Editing a minibinder against a resolvase N-terminal domain

The target is the N-terminal domain of a resolvase from the Terrabacteria group: MPRIRQITPGVTQLKRKKRVAAYARVSEECEVLLHSLSAQVSYYSTLIQNNPEWEYAGVYVDQGITGTSTAHRDGFNRLVADCNAGKIDMVLVKSISRFARDTVDCLNTTRHLKNLGIAVYFEREKINSLV

The starting design is a 93-residue minibinder: NEEEEEEEGLTEEEREERRRKFKKALRKFLKLLEEIKKKMKTKEELERFLKSHQEFFEIIEKVRKKYKIALKKELKEMNKLLDKIKKRIEEMQ

Folding the sequences together gives this model.
């Protein structure tokens, strides 16, 4: 370890990989659940791990639970918690409808993540929440 | 008559086929997870991946309990994968 030069802040902050997570919704049905889960995990892990500028931060999942009055989103809540903890730089999701239950939920969540400097990319809409 | 109302119309054979398909798909999912792990290079990646396994298993366990599926062989495979991840994390220290 060099004793003479420890830190040049501008040099040490360059070129770190983005920590990229994905959020996906999967089937509730027994026969389809694991196929759906495998498809989503395979798709996003391949997308992230094949990008040399990205580091895999995880695929967070929830079952396609019906009933808009329930807040059963354990995967989403863990994603937000890891975002709050500074562990994630970008979130990939298929579409706005997969990410949020309604318009208010979407706006509140994307604004919160934007304030943390975290991009949400909606693949279907081709929208980056920071741009 | 009353038995039909109780079981949502599924036969025992249909329930058994559902269990077999679930187990087969689970084994394929576990193989996918191993392939993802092989591409990981840093301790931090593996630690996050270990956390993700727990989350996947929670979802799987909910479905297993709901449909009363016994996962003896698959549970051993799941635990072996977890142990491989933990061991690799230890080796990177």
């Amino acid at each position: 370890m060099p004793r003479i030069r420890q830190i040049t802040p501008g040099v040490t902050q360059l070129k770190r990989k983005k920590r990229v997570a994905a959020y996906a919704r999967v089937s509730e049905e027994c026969e389809v659940l694991l196929h759906s889960l495998s498809a989503q995990v395979s798709y996003y892990s391949t997308l992230i791990q094949n990008n040399p500028e990205w580091e895999y931060a995880g695929v967070y999942v929830d079952q396609g639970i019906t009933g808009t009055s329930t807040a059963h989103r354990d995967g989403f809540n863990r994603l937000v918690a890891d975002c709050n903890a500074g562990k994630i730089d970008m979130v990939l999701v298929k579409s706005i409808s997969r990410f949020a239950r309604d318009t208010v939920d979407c706006l509140n969540t994307t604004r919160h993540l934007k304030n943390l400097g975290i991009a949400v990319y909606f693949e279907r809409e081709k929208i980056n929440s920071l741009v | 008559n009353e038995e039909e109302e109780e079981e949502e119309g599924l036969t025992e054979e249909e329930r058994e086929e559902r269990r077999r398909k679930f187990k087969k798909a689970l084994r394929k999912f576990l193989k996918l997870l191993e392939e993802i792990k092989k591409k990981m290079k840093t301790k931090e990646e593996l630690e996050r991946f270990l956390k993700s396994h727990q989350e996947f298993f929670e979802i799987i366990e909910k479905v297993r309990k709901k449909y009363k599926i016994a996962l003896k062989k698959e549970l051993k495979e799941m635990n072996k994968l977890l142990d491989k991840i933990k061991k690799r994390i230890e080796e990177m220290q």

The site combines a helical face of the target, running from Cys30 past Leu34, Leu37 and Val41 to Gln49, with a strand stretching from Glu55 to Gln63. The target's Arg78, Asp82 and Lys87 add a charged border. The binder lays its first two helices across this surface.

Every structure and binding effect here is computed, not measured. Each round edits the running best, and its edits carry forward only if predicted binding improves.

Round 1. Leu32Glu with Lys39Arg is predicted to enhance affinity, and both edits carry forward. In the binder's first helix, Leu32 rested against target Ser38, Val41 and Ser42, whereas Glu32 hydrogen-bonds to both serines. Arg39 keeps the lysine's contact with target Gln49 and adds a hydrogen bond to target Asn50. A polar side chain may suit the serines better than leucine, though neither edit is tested alone.

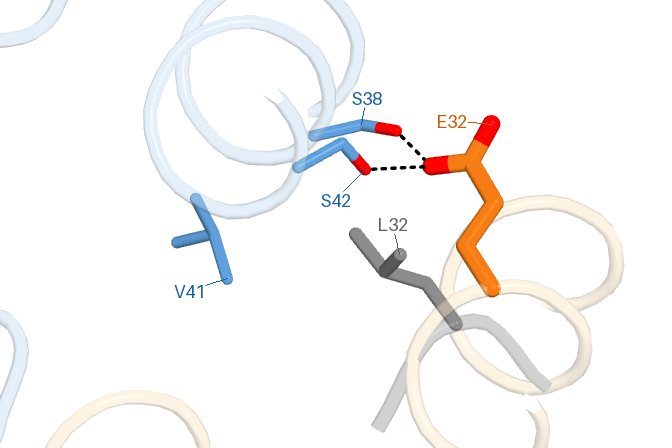
Leu32Glu beside target Ser38, Val41 and Ser42, with the old side chain gray, the new one orange and target residues blue. In every panel, a dashed line is a polar contact in that particular model; the description keeps to bonds found in a majority of the models.

Round 2. The predicted consequence of Leu26Ile with Glu45Phe is greatly weakened binding. Binder Leu26 lay against target Leu34, while Glu45 touched target Glu55 and Tyr56 and hydrogen-bonded to the latter's backbone. Phenylalanine's side chain cannot make that bond, but the variant has no reliable pose in which to check the explanation.

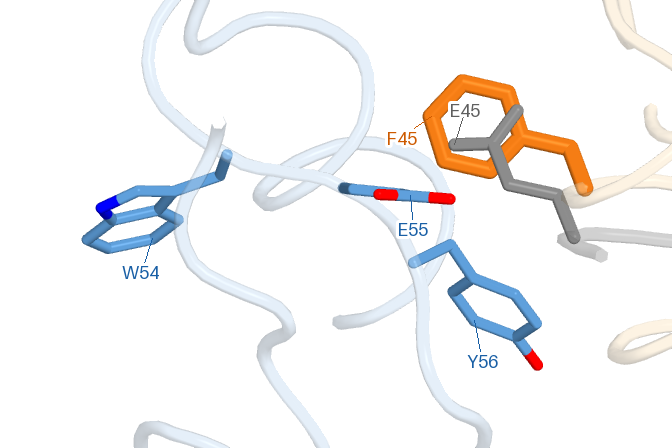
Glu45Phe near target Trp54, Glu55 and Tyr56.

Round 3. The Leu26Ala, Phe29Gly variant shows far poorer modelled binding, and its placement is uncertain. Binder Phe29 covered target Leu37, Ser38 and Val41, one turn along from Leu26. Shrinking both probably strips away nonpolar packing, and glycine may also loosen the helix.

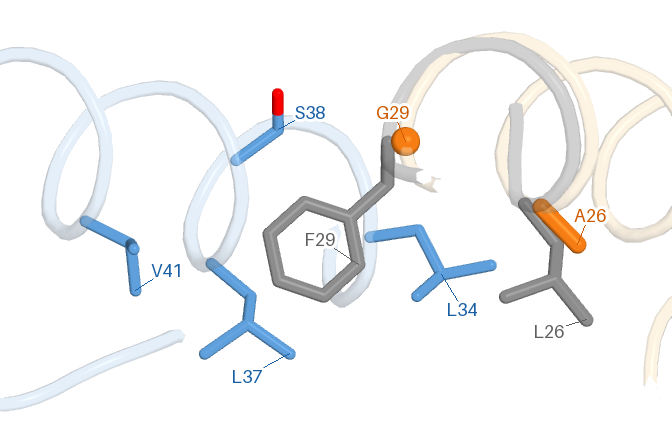
Phe29Gly and Leu26Ala laid onto the earlier design's pose, with target Leu34, Leu37, Ser38 and Val41.

Round 4. With Glu44Arg and Phe49Tyr, predicted binding outperforms the running best, so both edits are kept. In the binder's second helix, Glu44 sat near the similarly negative target Glu55, and Arg44 makes a salt bridge there instead. Tyr49 leans on target Tyr56 as phenylalanine did. Elsewhere, binder Ser52 gains a hydrogen bond to that tyrosine, and Arg39 switches its bonding to target Thr46 and Gln49. Turning repulsion into attraction is a plausible cause, but the credit belongs to the pair.

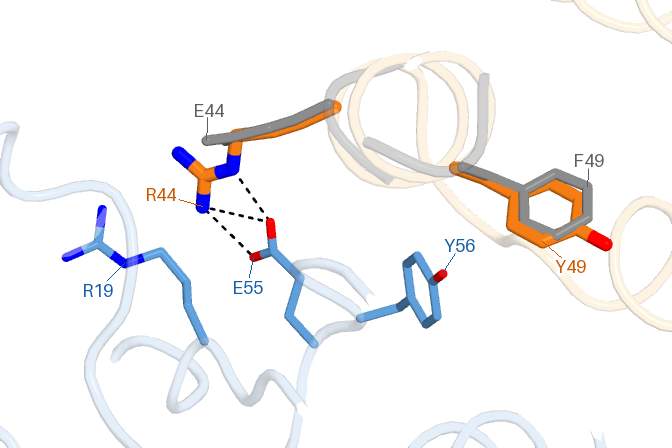
Glu44Arg and Phe49Tyr with target Arg19, Glu55 and Tyr56.

Round 5. Thr11Ser with Phe56Tyr is computed to be roughly affinity-neutral and is not kept. Binder position 11, in a loop, makes no lasting target contact either way. Tyr56 stays against target Leu37, Val41 and Val61 and hydrogen-bonds to the backbone of target Val59. Binder Ser52 loses its bonds to that backbone and to target Tyr56, so gain and loss may cancel.

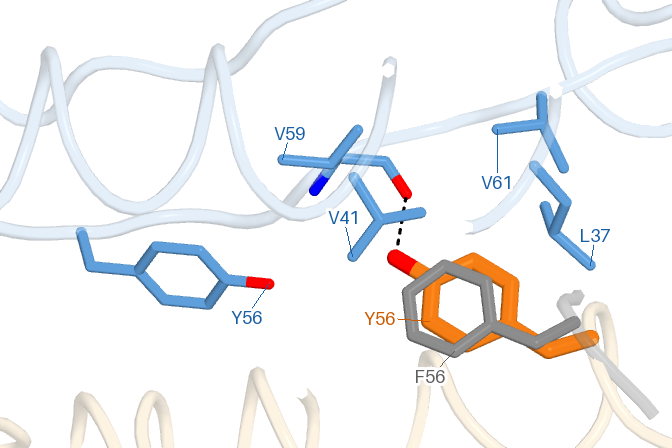
Phe56Tyr among target Leu37, Val41, Tyr56, Val59 and Val61.

Round 6. The expected consequence of Arg18Phe with Ile59Met is much weaker binding. Phe18 touches target Cys30 as arginine did. Ile59 fitted against target Leu33, Val61, Asp62 and Gln63, but Met59 retains only Leu33. The branched isoleucine may fill the space between the target's helix and strand better than flexible methionine.

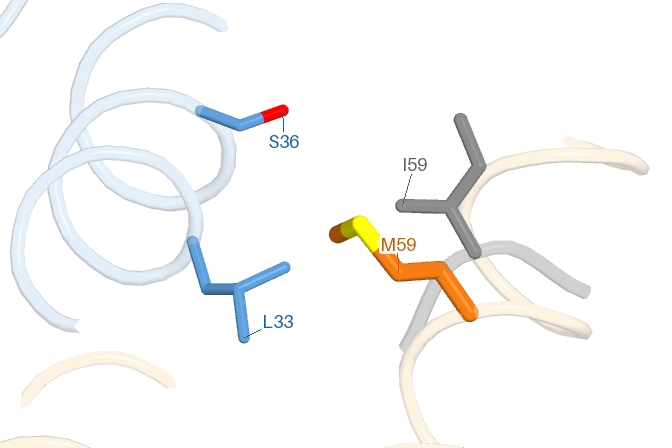
Ile59Met near target Leu33 and Ser36, with the old binder laid onto the new pose.

Round 7. The Arg44Phe, Glu58Tyr variant shows poorer predicted binding. Phe44 trades the salt bridge to target Glu55 for packing against target Arg19, Glu55, Ala57 and Lys87. Tyr58 gives up the bridge to target Arg78 and finds no steady partner. Aromatic bulk seems a poor substitute for matched charges here.

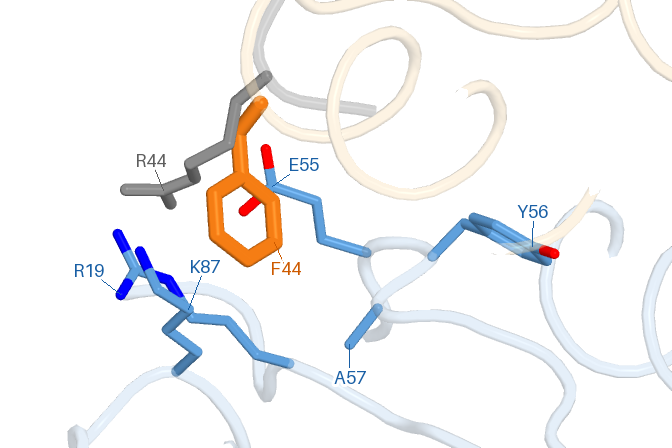
Arg44Phe with target Arg19, Glu55, Ala57 and Lys87.

Round 8. With Phe22Met and Glu55Arg, modelled binding roughly parallels the running best, which stays in place. Met22 preserves the ring's contacts with target Cys30 and Leu34. Binder Arg55 still touches target Arg78, but a salt bridge becomes a meeting of like charges. The contacts do not explain why this costs so little.

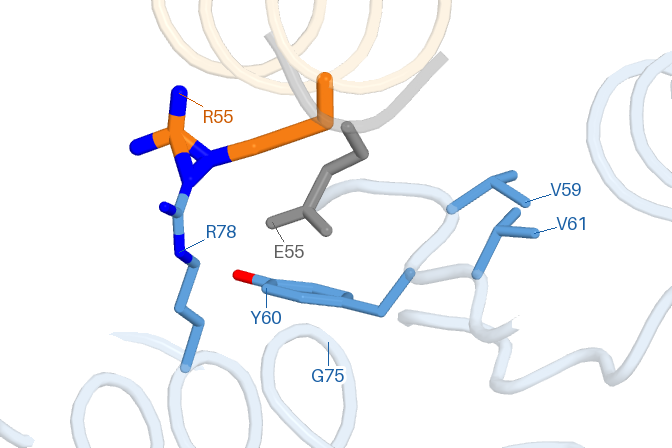
Binder edit Glu55Arg near target Tyr60, Gly75 and Arg78.

Round 9. Arg48Val with Tyr67Asp is predicted to reduce affinity sharply. Binder Arg48 formed a salt bridge with target Asp82 and hydrogen bonds to target Tyr60 and the Ala57 backbone. Val48 merely rests on target Tyr56 and Ala57. Asp67 only grazes target Cys30, where the tyrosine had packed. Lost reach at either position could be responsible.

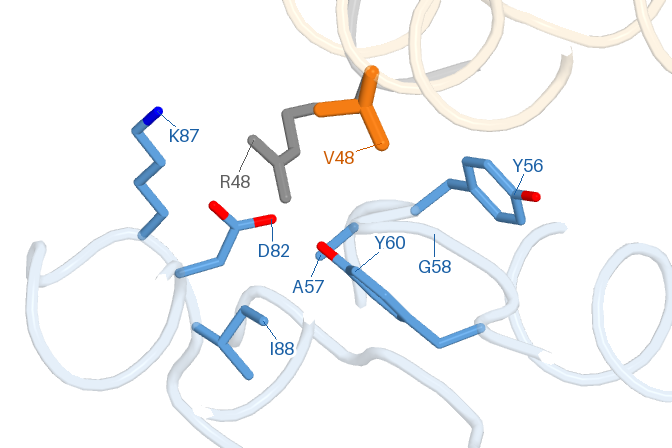
Arg48Val with target Tyr56, Ala57, Tyr60, Asp82 and Lys87.

Round 10. The computed consequence of Ala25Val with Leu26Phe is weakened binding. Both binder positions still meet target Leu34, and Val25 also reaches target His35. The larger side chains may fit less comfortably around that leucine, although the contacts show no clear cause.

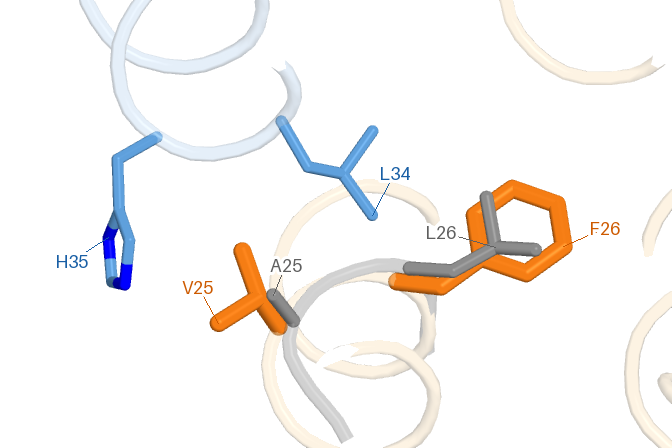
Ala25Val and Leu26Phe beside target Leu34 and His35.

Round 11. The Ile36Arg, Glu45Arg variant shows far poorer predicted binding, with no dependable pose. Binder Ile36 sat against target Ser45, and Glu45 bonded to the backbone of target Tyr56. Long, positive side chains may be hard to accommodate at these spots, but their separate effects are unknown.

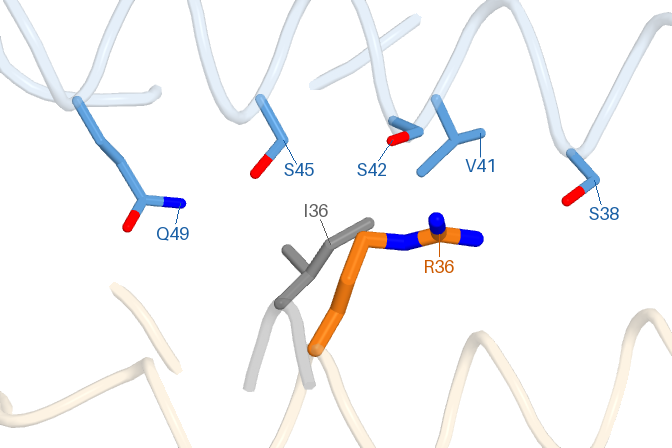
Ile36Arg with target Val41, Ser42, Ser45 and Gln49.

Round 12. With Arg18Asp and Ala25Leu, expected binding underperforms the running best. The short Asp18 loses arginine's contact with target Cys30, while Leu25 touches target Leu34 just as alanine did. The lost contact could matter, as could extra bulk at binder position 25, echoing round 10.

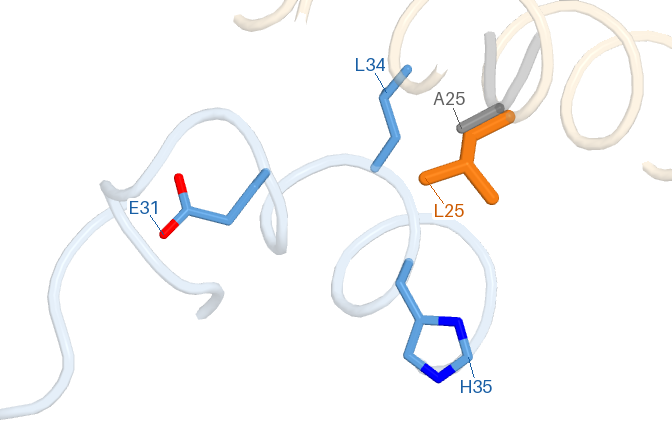
Ala25Leu near target Glu31, Leu34 and His35.

Round 13. Glu32Lys with Arg39Lys is modelled as about affinity-neutral and is set aside. Binder Glu32 hydrogen-bonded to target Ser42, and Arg39 to target Thr46 and Gln49. The lysines only brush this surface, which suggests that those bonds are dispensable in the running best.

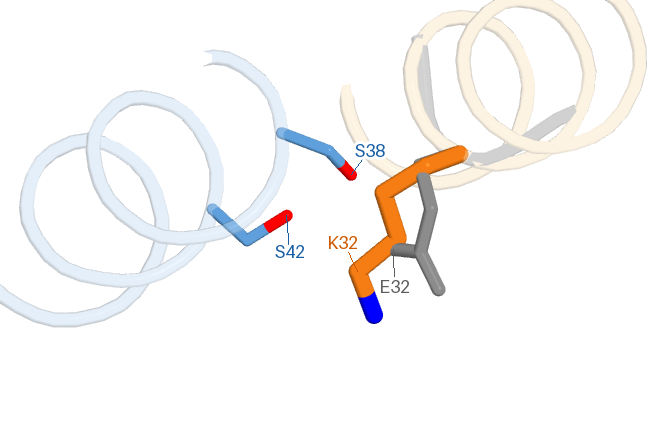
Glu32Lys beside target Ser38 and Ser42.

Round 14. The predicted consequence of Glu17Asp with Glu32Lys is essentially preserved binding, so the running best stands. Neither acid at binder position 17 holds a target contact. Lys32 again loses the bond to target Ser42 and skims the serines, suggesting that the sign of this charge matters little.

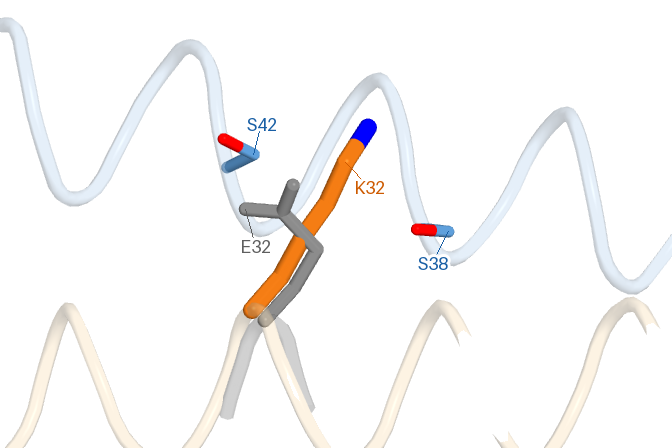
Glu32Lys in this variant, with target Ser38 and Ser42.

Round 15. The Arg18Val, Glu58Met variant shows much poorer computed binding. Val18 still meets target Cys30, but neutral Met58 loses the salt bridge to target Arg78 and hardly reaches it. The binder shifts, and its Phe29 leaves target Leu37 and Val41 for Leu34. The bridge may help hold the helices in position, though Val18 could also contribute to the shift.

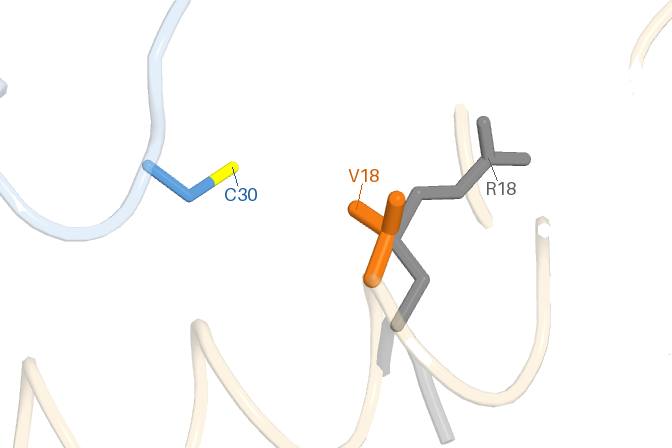
Arg18Val near target Cys30, with the old binder laid onto the new pose.

Round 16. With Glu32His and Arg48Tyr, predicted binding falls below the running best. His32 hydrogen-bonds to target Ser38 instead of Ser42. Tyr48 keeps arginine's packing and bonds to the backbone of target Lys87, but loses the polar links to target Ala57, Tyr60 and Asp82. Since binder position 32 tolerates lysine, position 48 is the likelier cause.

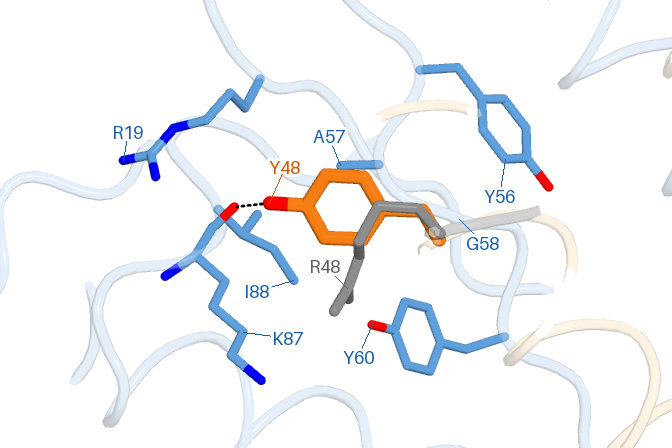
Arg48Tyr with target Tyr56, Ala57, Tyr60 and Lys87.

The overall best comes from round 4 and carries Leu32Glu, Lys39Arg, Glu44Arg and Phe49Tyr. It has a confidently modelled interface and is predicted to bind far better than the starting design.

Its sequence is: NEEEEEEEGLTEEEREERRRKFKKALRKFLKELEEIKKRMKTKRELERYLKSHQEFFEIIEKVRKKYKIALKKELKEMNKLLDKIKKRIEEMQ

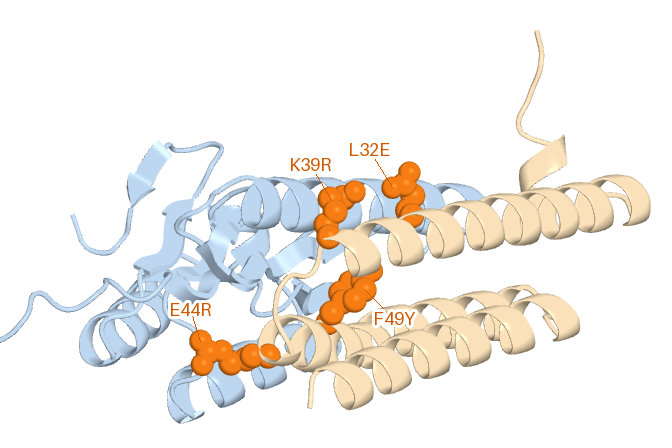
The final complex, with the target pale blue, the binder pale orange and side chains that differ from the start as orange spheres.

So what does this target want? All edits came in pairs, so preferences at single positions are inferences. The predictions favor a closely fitted nonpolar center: a small Ala25 and a leucine at binder position 26 against target Leu34, aromatic rings at 29 and 56 over target Leu37 and Val41, and isoleucines at 36 and 59. Near target Cys30, they favor keeping the binder's long Arg18 and aromatic Tyr67.

Around that center, the predictions favor specific polar partners: binder Arg44 for target Glu55, Arg48 for target Asp82 and Tyr60, Glu58 for target Arg78, and Glu45 for the backbone of target Tyr56. They leave room in the binder for lysine at 32 and 39, tyrosine at 56, and Met22 together with Arg55, so not every hydrogen bond or salt bridge is essential. They argue against hollowing out the center, enlarging binder positions 25 and 26, or trading the charges at 44, 45, 48 and 58 for neutral side chains.